# Reading an Antibody Interface on a DUF3194 Domain Protein

## The starting design and how it sits

The target is a DUF3194 domain-containing protein from the TACK group of archaea. The structures and binding effects described here are all computed from structure-based models; none has been measured.

Target sequence: METVEDIGLPELTSEQIEELCSVAEEAARKHVLSKVSPKRIESLNISVETEGTKPVTITVDVEVSLSPIMKNFNVEKLADEAVKEAFSSVEKYLRELKCQSEK

The binder is an antibody Fv, a heavy and a light variable domain, with each chain numbered sequentially from its first residue.

Starting design: VH: QVQLVESGGGVVQPGRSLRLSCAASGFNFRRYDMHWVRQAPGKGLEWVAVMSGYEGKKDYVDSVKGRFTISRDNSKNTLYLQMNRLRAEDTAVYYCARQPLYQFDIDSFFPAKFMDVWGQGTTVTVSS VL: DIQMTQSPSSLSASVGDRVTITCRASQGIGYYLGWYQQKPGKAPKRLIYAAGSLASGVPSRFSGSGSGTEFTLTISSVQPEDFVTYYCLQQYSSPYTFGGGTKVEIK

Computed backbone of the complex, before any changes:
């Protein structure tokens, strides 16, 4: 992930960008729910935005609020991890898309 | 919309202190790492300090370690630089700059964690 | 600490010329290099991030390349507004460091 590499895909369609955003959101949500019970979550807001056409940037913002009994839980670390999972899933999706376009 | 406004510069004698502020608006401040960068008159840019958005991590250029303290108040969307024991070589325009914490370039598979928006700067002059 | 050696420190060009500016890092920094433009009396503006990714709103005549220790900024056809100063910045490891700058002057 720390290595810059042109994946060689053509410009993404608006439908592909929407799917990419859904992949990011789903991955972030799954990560949060893997670490905390839904019963303990007061709010979970996941914002996924894209900008540009070449290059396209994607911004993922995760905001988590937990019930007061979770007061010692590191919410900011959880949010950071969820964002990293979202980016990993985005990379996987794009690599799969490249494989499909090459066949 | 996205805006950074520095304040607190002025003219002071060597050995004195100043506190700079950078007011942020138009974005989710706590999701950005924040930097101070300075430029002495007629000189190039020099990075001074960084403060992480949520982990509390700080780092400084060696020439200011022990004298300068970067801090932030996320409830006020404000970044600070406390500058103690000022020296003549600290004379510069001081800029604050934000760095996306959660932005990714999908064409290169690379985090877009680079300073993107800068304030207009505030001038600090240290002279006797 | 990582030192960034930027060259040349100044150059002269005519409108329409191709301009190349280089930065060399004292150790490998991967793709953690940005290029910034600064007009006199103004704050710097980001042109390139991740060595070669063009920032939003930046004209396509600007391009960046390189990785590891050697990086270039190219302006394919210099325009009147491009006769300003350029800096590279490594953000691989703190303390982050700028190159010394390159002033592009009209011939």
């Amino acid at each position: 992930m720390e290595t810059v590499e042109d994946i060689g895909l053509p410009e993404l369609t608006s439908e592909q960008i929407e799917e990419l955003c859904s992949v990011a959101e789903e991955a972030a949500r799954k990560h949060v729910l893997s670490k905390v019970s839904p019963k303990r979550i007061e709010s979970l807001n996941i914002s996924v935005e894209t900008e540009g056409t070449k290059p396209v940037t994607i911004t993922v913002d995760v905001e988590v609020s937990l019930s007061p009994i979770m007061k010692n839980f590191n919410v900011e670390k959880l949010a950071d991890e969820a964002v990293k999972e979202a980016f990993s899933s985005v990379e996987k999706y794009l690599r799969e898309l490249k494989c499909q376009s090459e066949k | 919309q996205v805006q950074l406004v520095e304040s607190g510069g002025g003219v002071v004698q060597p050995g004195r202190s100043l506190r700079l502020s950078c007011a942020a608006s138009g974005f989710n401040f706590r999701r950005y790492d924040m930097h101070w960068v300075r430029q002495a008159p007629g000189k190039g840019l020099e990075w001074v300090a960084v403060m992480s958005g949520y982990e509390g991590k700080k780092d400084y250029v060696d020439s200011v370690k022990g004298r300068f303290t970067i801090s932030r108040d996320n409830s006020k969307n404000t970044l600070y630089l406390q500058m103690n024991r000022l020296r003549a070589e600290d004379t510069a325009v001081y800029y604050c700059a934000r760095q996306p914490l959660y932005q990714f370039d999908i064409d290169s598979f690379f985090p877009a964690k680079f300073m993107d928006v800068w304030g207009q700067g505030t001038t600090v002059t240290v002279s006797s | 600490d990582i030192q960034m050696t930027q060259s040349p420190s100044s150059l002269s060009a005519s409108v329409g010329d191709r301009v190349t500016i280089t930065c060399r890092a004292s150790q490998g920094i991967g793709y953690y290099l940005g290029w910034y433009q600064q007009k006199p009396g103004k704050a710097p503006k980001r042109l390139i991030y991740a060595a070669g990714s063009l920032a939003s709103g930046v004209p396509s005549r600007f391009s960046g390349s390189g990785s590891g220790t050697e990086f270039t900024l190219t302006i394919s056809s210099v325009q009147p507004e491009d006769f300003v100063t350029y800096y590279c910045l490594q953000q691989y490891s703190s303390p982050y460091t700028f190159g010394g700058g390159t002033k592009v002057e009209i011939k």

The heavy chain does most of the work. Its CDR-H3 lies along a target strand: heavy Tyr102, Phe104 and Ile106 form backbone-to-backbone hydrogen bonds with target Val60, Ile58 and Val56. Between and beyond them, side chains reach the target's helices and its N-terminal segment. Heavy Ile106 sits among target Leu20, Val56, Ile58 and Leu94, while heavy Phe109 lies against Ile7, Glu91, Leu94 and Arg95. Heavy Arg30 and Arg31 in CDR-H1 make salt bridges to acidic target residues. The light chain adds a few contacts at the edge, near target Glu2, Val4 and Glu51. This starting design is the first reference.

## CDR-H3 along the target strand

The first design carries the heavy-chain substitution Asp107Met, in CDR-H3. It is predicted to bind worse, so the reference stands. In the reference, Asp107 forms a salt bridge with target Lys54, lies against Pro55, and its side chain hydrogen-bonds to the backbone of Val56. With Met107 the model finds no placement it can trust. Methionine has no charge to offer Lys54, which probably explains the loss.

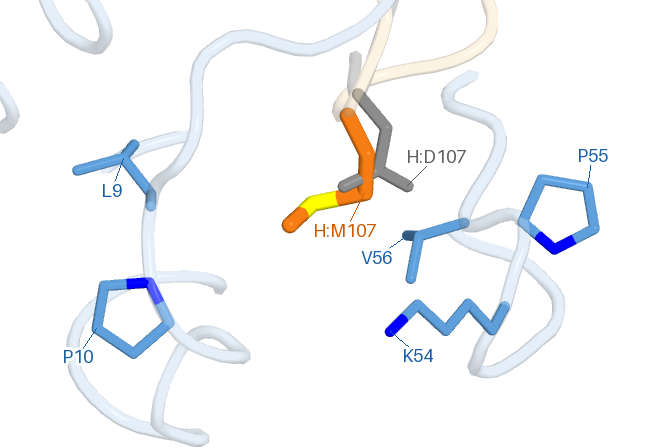
Heavy Asp107Met, with the old side chain in gray, the new one in orange and target residues, including Lys54, Pro55 and Val56, in blue. In every panel, a dashed line is a polar contact in that particular model; the text counts only contacts that most of the models share.

Next comes heavy Asp105Tyr, two positions earlier in the same loop. Predicted affinity is lower, and the reference is kept. Asp105 only grazes target Pro55, Val56 and Thr57, and the tyrosine design has no reliable modelled pose. Such slight contacts do not explain the result; the bulk of the new ring may be a problem.

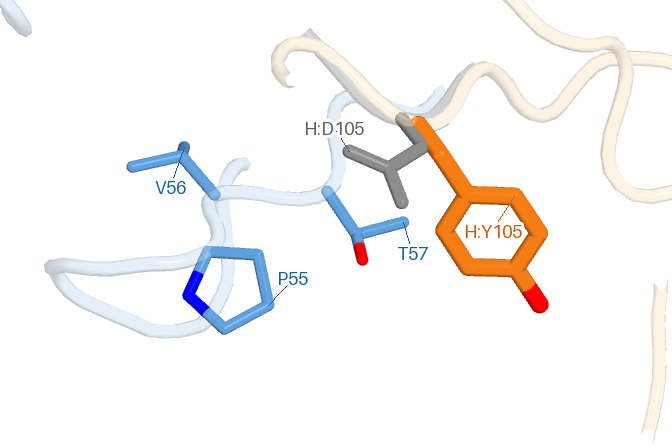
Heavy Asp105Tyr beside target Pro55, Val56 and Thr57.

Heavy Tyr102Asp changes the residue that pairs with target Val60. This design is a poorer predicted binder and is set aside. Tyr102 also rests its side chain on target Val83, and Asp102 gives no dependable pose. A small, charged side chain is a weak substitute for an aromatic ring against valine, a likely reason for the drop.

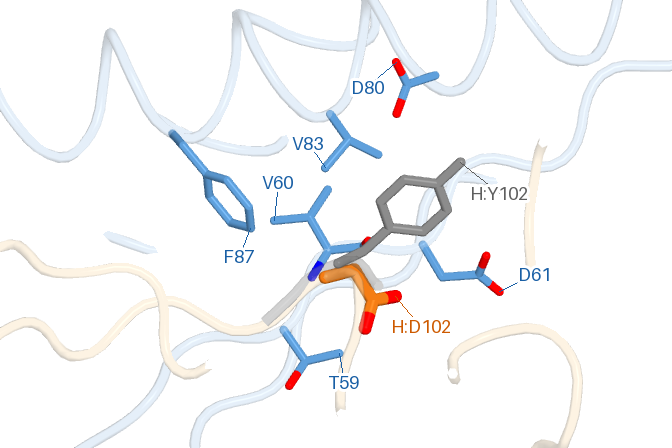
Heavy Tyr102Asp near target Val60, Asp80 and Val83.

Heavy Asp105Pro returns to the lightly touching position. It too is predicted to bind worse, leaving the reference unchanged. Again the model cannot place the variant securely, and the original contacts with target Pro55, Val56 and Thr57 are too slight to account for it. Proline and tyrosine differ greatly in size, but both remove the aspartate's charge, so that charge may matter.

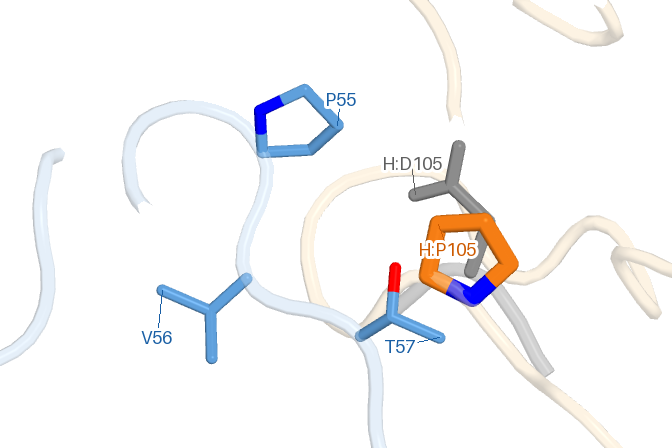
Heavy Asp105Pro beside target Pro55, Val56 and Thr57.

## CDR-H3 beside the target's N-terminal segment

Heavy Ser108His lies farther along CDR-H3, where the loop meets the start of the target chain. Its predicted affinity is much higher, and His108 is carried forward in the new reference. Ser108 makes a backbone-to-backbone hydrogen bond with target Glu5. That bond is no longer seen in the new model, but the His108 side chain lies against Val4 and Asp6. Histidine offers more surface than serine and can carry positive charge, which probably suits this acidic stretch. One cost appears nearby: heavy Asp107 now sits close to the like-charged Asp6.

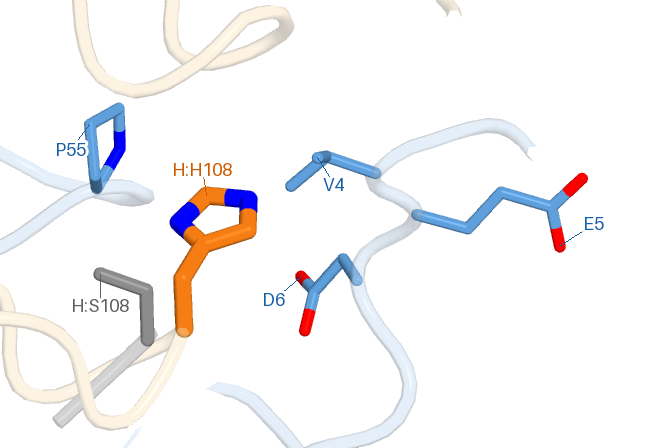
Heavy Ser108His near target Val4, Glu5 and Asp6.

## The hydrophobic pocket around heavy residue 106

Heavy Ile106Val trims one carbon from the side chain in the pocket. Predicted affinity is essentially unchanged, and the reference keeps Ile106. Val106 retains the backbone pairing with target Val56 and the packing on Val56, Ile58 and Leu94, losing only the contact with Leu20. The two side chains are alike in shape and greasiness, which fits the near tie.

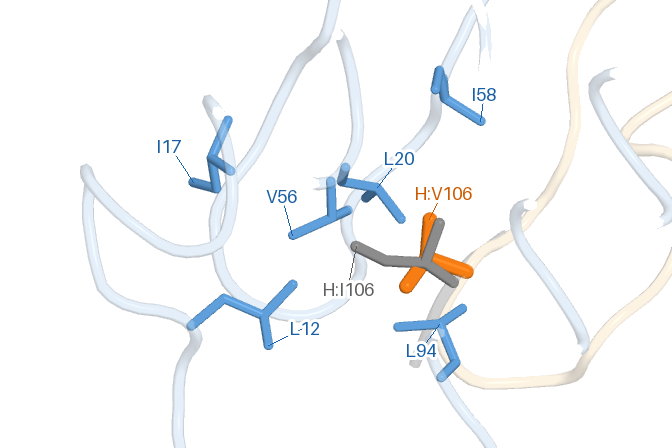
Heavy Ile106Val among target Leu20, Val56, Ile58 and Leu94.

Heavy Ile106Phe puts an aromatic ring in the same place. The design is predicted to bind far worse and is not adopted. The modelled complex loses its trustworthy pose, so none of the isoleucine's contacts can be counted on. Phenylalanine is hydrophobic too, so size is the likelier difficulty: the pocket may have no room for the ring.

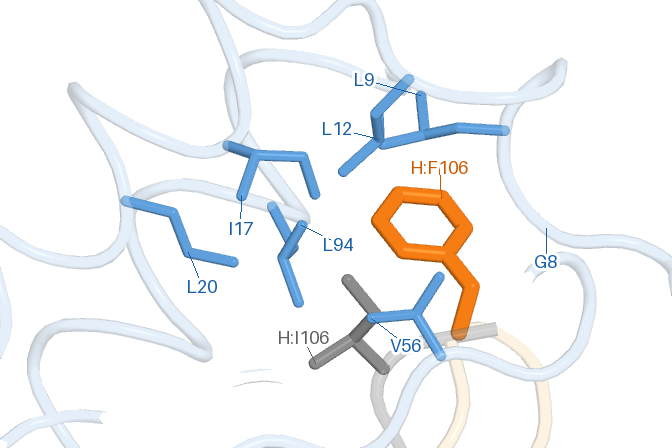
Heavy Ile106Phe laid onto the reference's pose, with target Leu20, Val56 and Leu94.

Heavy Ile106Asp tests a charged side chain there. It is a far poorer predicted binder, and Ile106 remains. Once more there is no reliable pose. Placing a negative charge among leucine, isoleucine and valine side chains is unfavorable, which would explain the large loss.

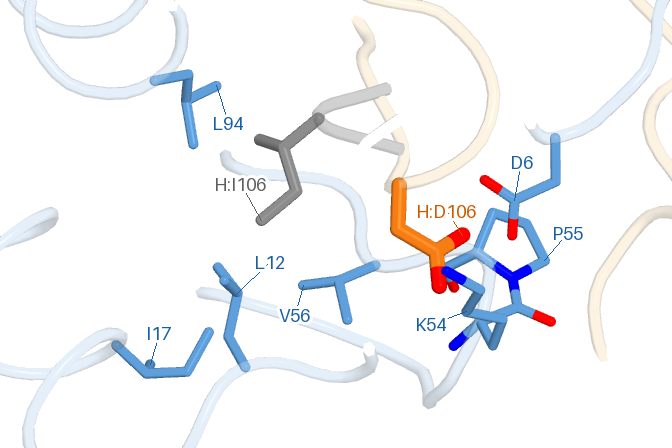
Heavy Ile106Asp laid onto the reference's pose, with target Val56 and Leu94 among the residues drawn.

## The aromatic stretch of CDR-H3 and neighboring CDR-H2

Heavy Phe104Ala cuts a large side chain down to a single methyl group. Predicted affinity falls sharply, and Phe104 stays. In the reference this residue pairs by backbone with target Ile58 and packs on Ile58 and Phe87; the alanine design has no secure pose. Alanine probably leaves too little hydrophobic surface to cover those neighbors.

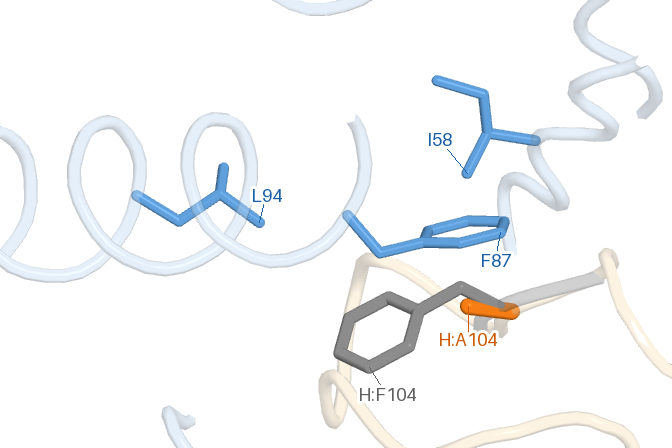
Heavy Phe104Ala near target Ile58, Phe87 and Leu94.

Heavy Gly53Ser moves to CDR-H2. The design is predicted to bind much worse, so the glycine is retained. Gly53 has no lasting contact with the target, and the serine variant has no dependable pose. The contacts therefore do not explain the size of the effect. Glycine allows backbone shapes that other residues resist, so the loop's own conformation may be involved.

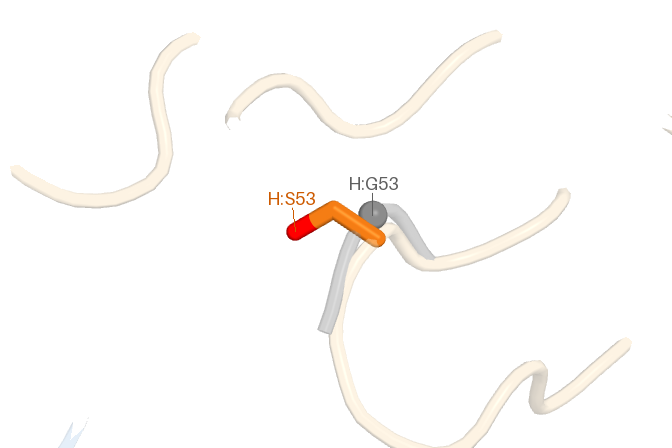
Heavy Gly53Ser laid onto the reference's pose, with no target residue close enough to be drawn.

Heavy Tyr102Leu revisits the residue opposite target Val60. It is predicted to bind far worse, and Tyr102 is kept. In the current reference, Tyr102 hydrogen-bonds to target Asp80 and packs on Asp80 and Val83, besides its backbone pairing. Leu102 yields no trusted pose. Leucine is hydrophobic but has no hydroxyl group, so losing the polar contact with Asp80 is a plausible cause.

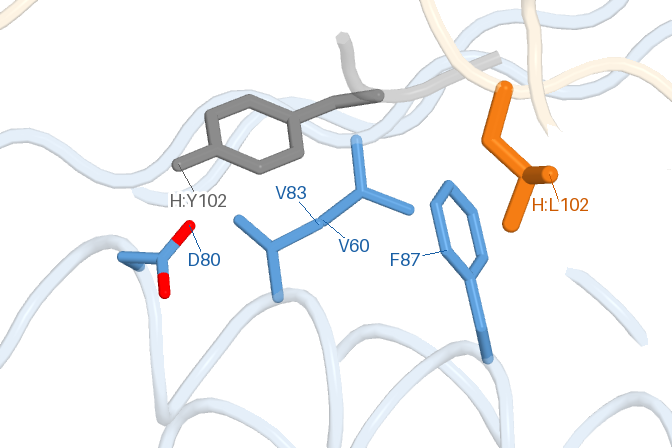
Heavy Tyr102Leu laid onto the reference's pose, with target Val60, Asp80 and Val83.

## The light-chain edge

Light Tyr49Ile alters a framework residue at the margin of the interface. The design has lower predicted affinity, and the reference is unchanged. Tyr49 makes only faint contact with target Pro55 and Thr57; Ile49 keeps just a touch on Thr57. The smaller side chain probably covers less of the target, although such thin contacts make this a tentative reading.

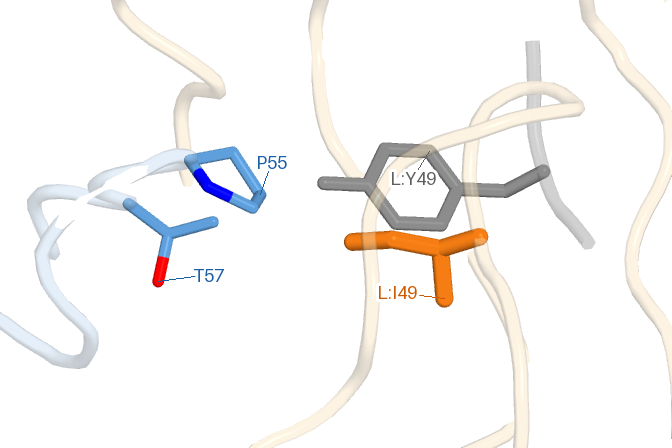
Light Tyr49Ile near target Pro55 and Thr57.

## Back along CDR-H3

Heavy Phe109Leu replaces an aromatic side chain facing a target helix. This design is predicted to bind better, and Leu109 joins His108 in the reference. Phe109 had been packing on target Leu94 and Arg95; Leu109 reaches those two as well as Ile7 and Glu91. The more compact side chain may simply fit better between these surfaces.

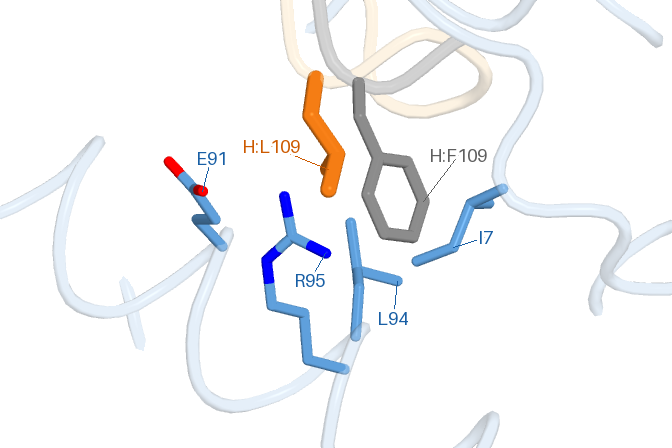
Heavy Phe109Leu near target Ile7, Glu91, Leu94 and Arg95.

Heavy Phe104Leu makes a milder cut at the position where alanine was tried. Predicted affinity is higher, and Leu104 is carried forward too. The backbone pairing with target Ile58 persists, as does packing on Ile58 and Phe87, while contact with Val90 disappears and heavy Leu109 no longer packs on Leu94. Counting contacts would not predict a gain. Still, leucine keeps much more hydrophobic surface than alanine, so the site seems to need a sizable greasy side chain but not an aromatic one.

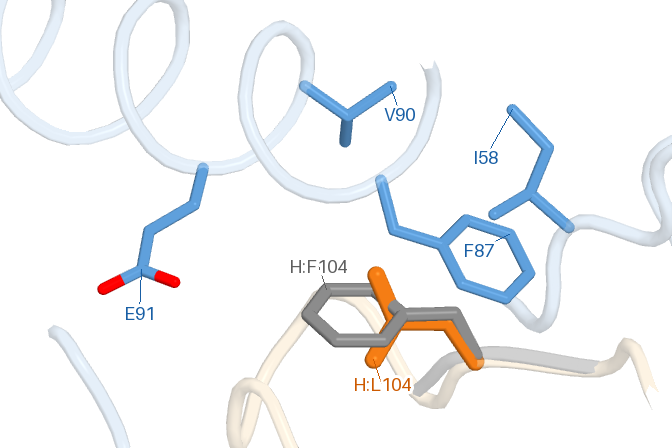
Heavy Phe104Leu near target Ile58, Phe87 and Val90.

Heavy Asp105Ile puts a branched hydrophobic residue at position 105. It is a poorer predicted binder, and Asp105 stays. Both side chains pack on target Pro55. Elsewhere, heavy Gln103 gains packing on Thr59 and light Tyr49 gains a hydrogen bond to Thr57, while heavy Asp107 loses its packing on Lys54. These mixed changes do not settle the matter, but like tyrosine and proline, isoleucine lacks the aspartate's negative charge.

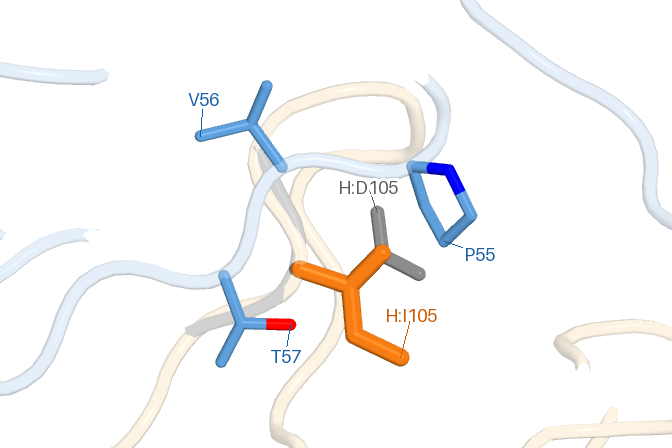
Heavy Asp105Ile beside target Pro55, Val56 and Thr57.

## The final complex

The overall best is the reference carrying heavy Ser108His, Phe109Leu and Phe104Leu. It is predicted to bind far better than the starting design, and its modelled interface is confident.

Final design: VH: QVQLVESGGGVVQPGRSLRLSCAASGFNFRRYDMHWVRQAPGKGLEWVAVMSGYEGKKDYVDSVKGRFTISRDNSKNTLYLQMNRLRAEDTAVYYCARQPLYQLDIDHLFPAKFMDVWGQGTTVTVSS VL: DIQMTQSPSSLSASVGDRVTITCRASQGIGYYLGWYQQKPGKAPKRLIYAAGSLASGVPSRFSGSGSGTEFTLTISSVQPEDFVTYYCLQQYSSPYTFGGGTKVEIK

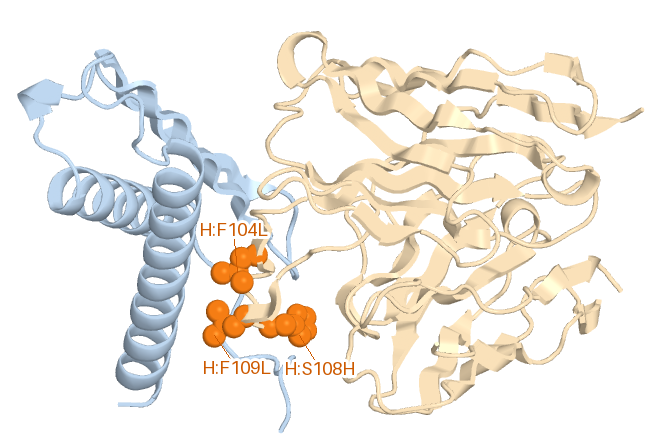
The whole final complex, target in pale blue and binder in pale orange, with the side chains that differ from the start, heavy Leu104, His108 and Leu109, as orange spheres.

## What this target wants from a binder

The predictions favor a CDR-H3 that runs along the target strand from Val56 to Val60 and fills the greasy spaces beside it. Heavy position 106 needs a mid-sized aliphatic side chain: isoleucine and valine are nearly equal, while phenylalanine and aspartate are strongly disfavored. Position 104 favors leucine over phenylalanine, and alanine is far too small. At 109, leucine is preferred to phenylalanine, the only alternative tried.

Polar chemistry matters around that core. Tyrosine is favored at 102, where a ring and a hydroxyl group can serve Val83 and Asp80; neither aspartate nor leucine replaces it. Aspartate at 107 suits Lys54, judging by a single substitution. Aspartate at 105 outperforms tyrosine, proline and isoleucine in the predictions, though its contacts do not show why. Histidine at 108 is strongly favored over serine beside the acidic N-terminal segment.

Away from CDR-H3, the predictions advise keeping heavy Gly53 and light Tyr49, each tested only once. Heavy Arg30 and Arg31 face acidic target residues and look well matched by charge, but no substitution tested them. Above all, avoid oversized or charged side chains in the pocket at 106, and do not assume that a residue with few contacts is free to change.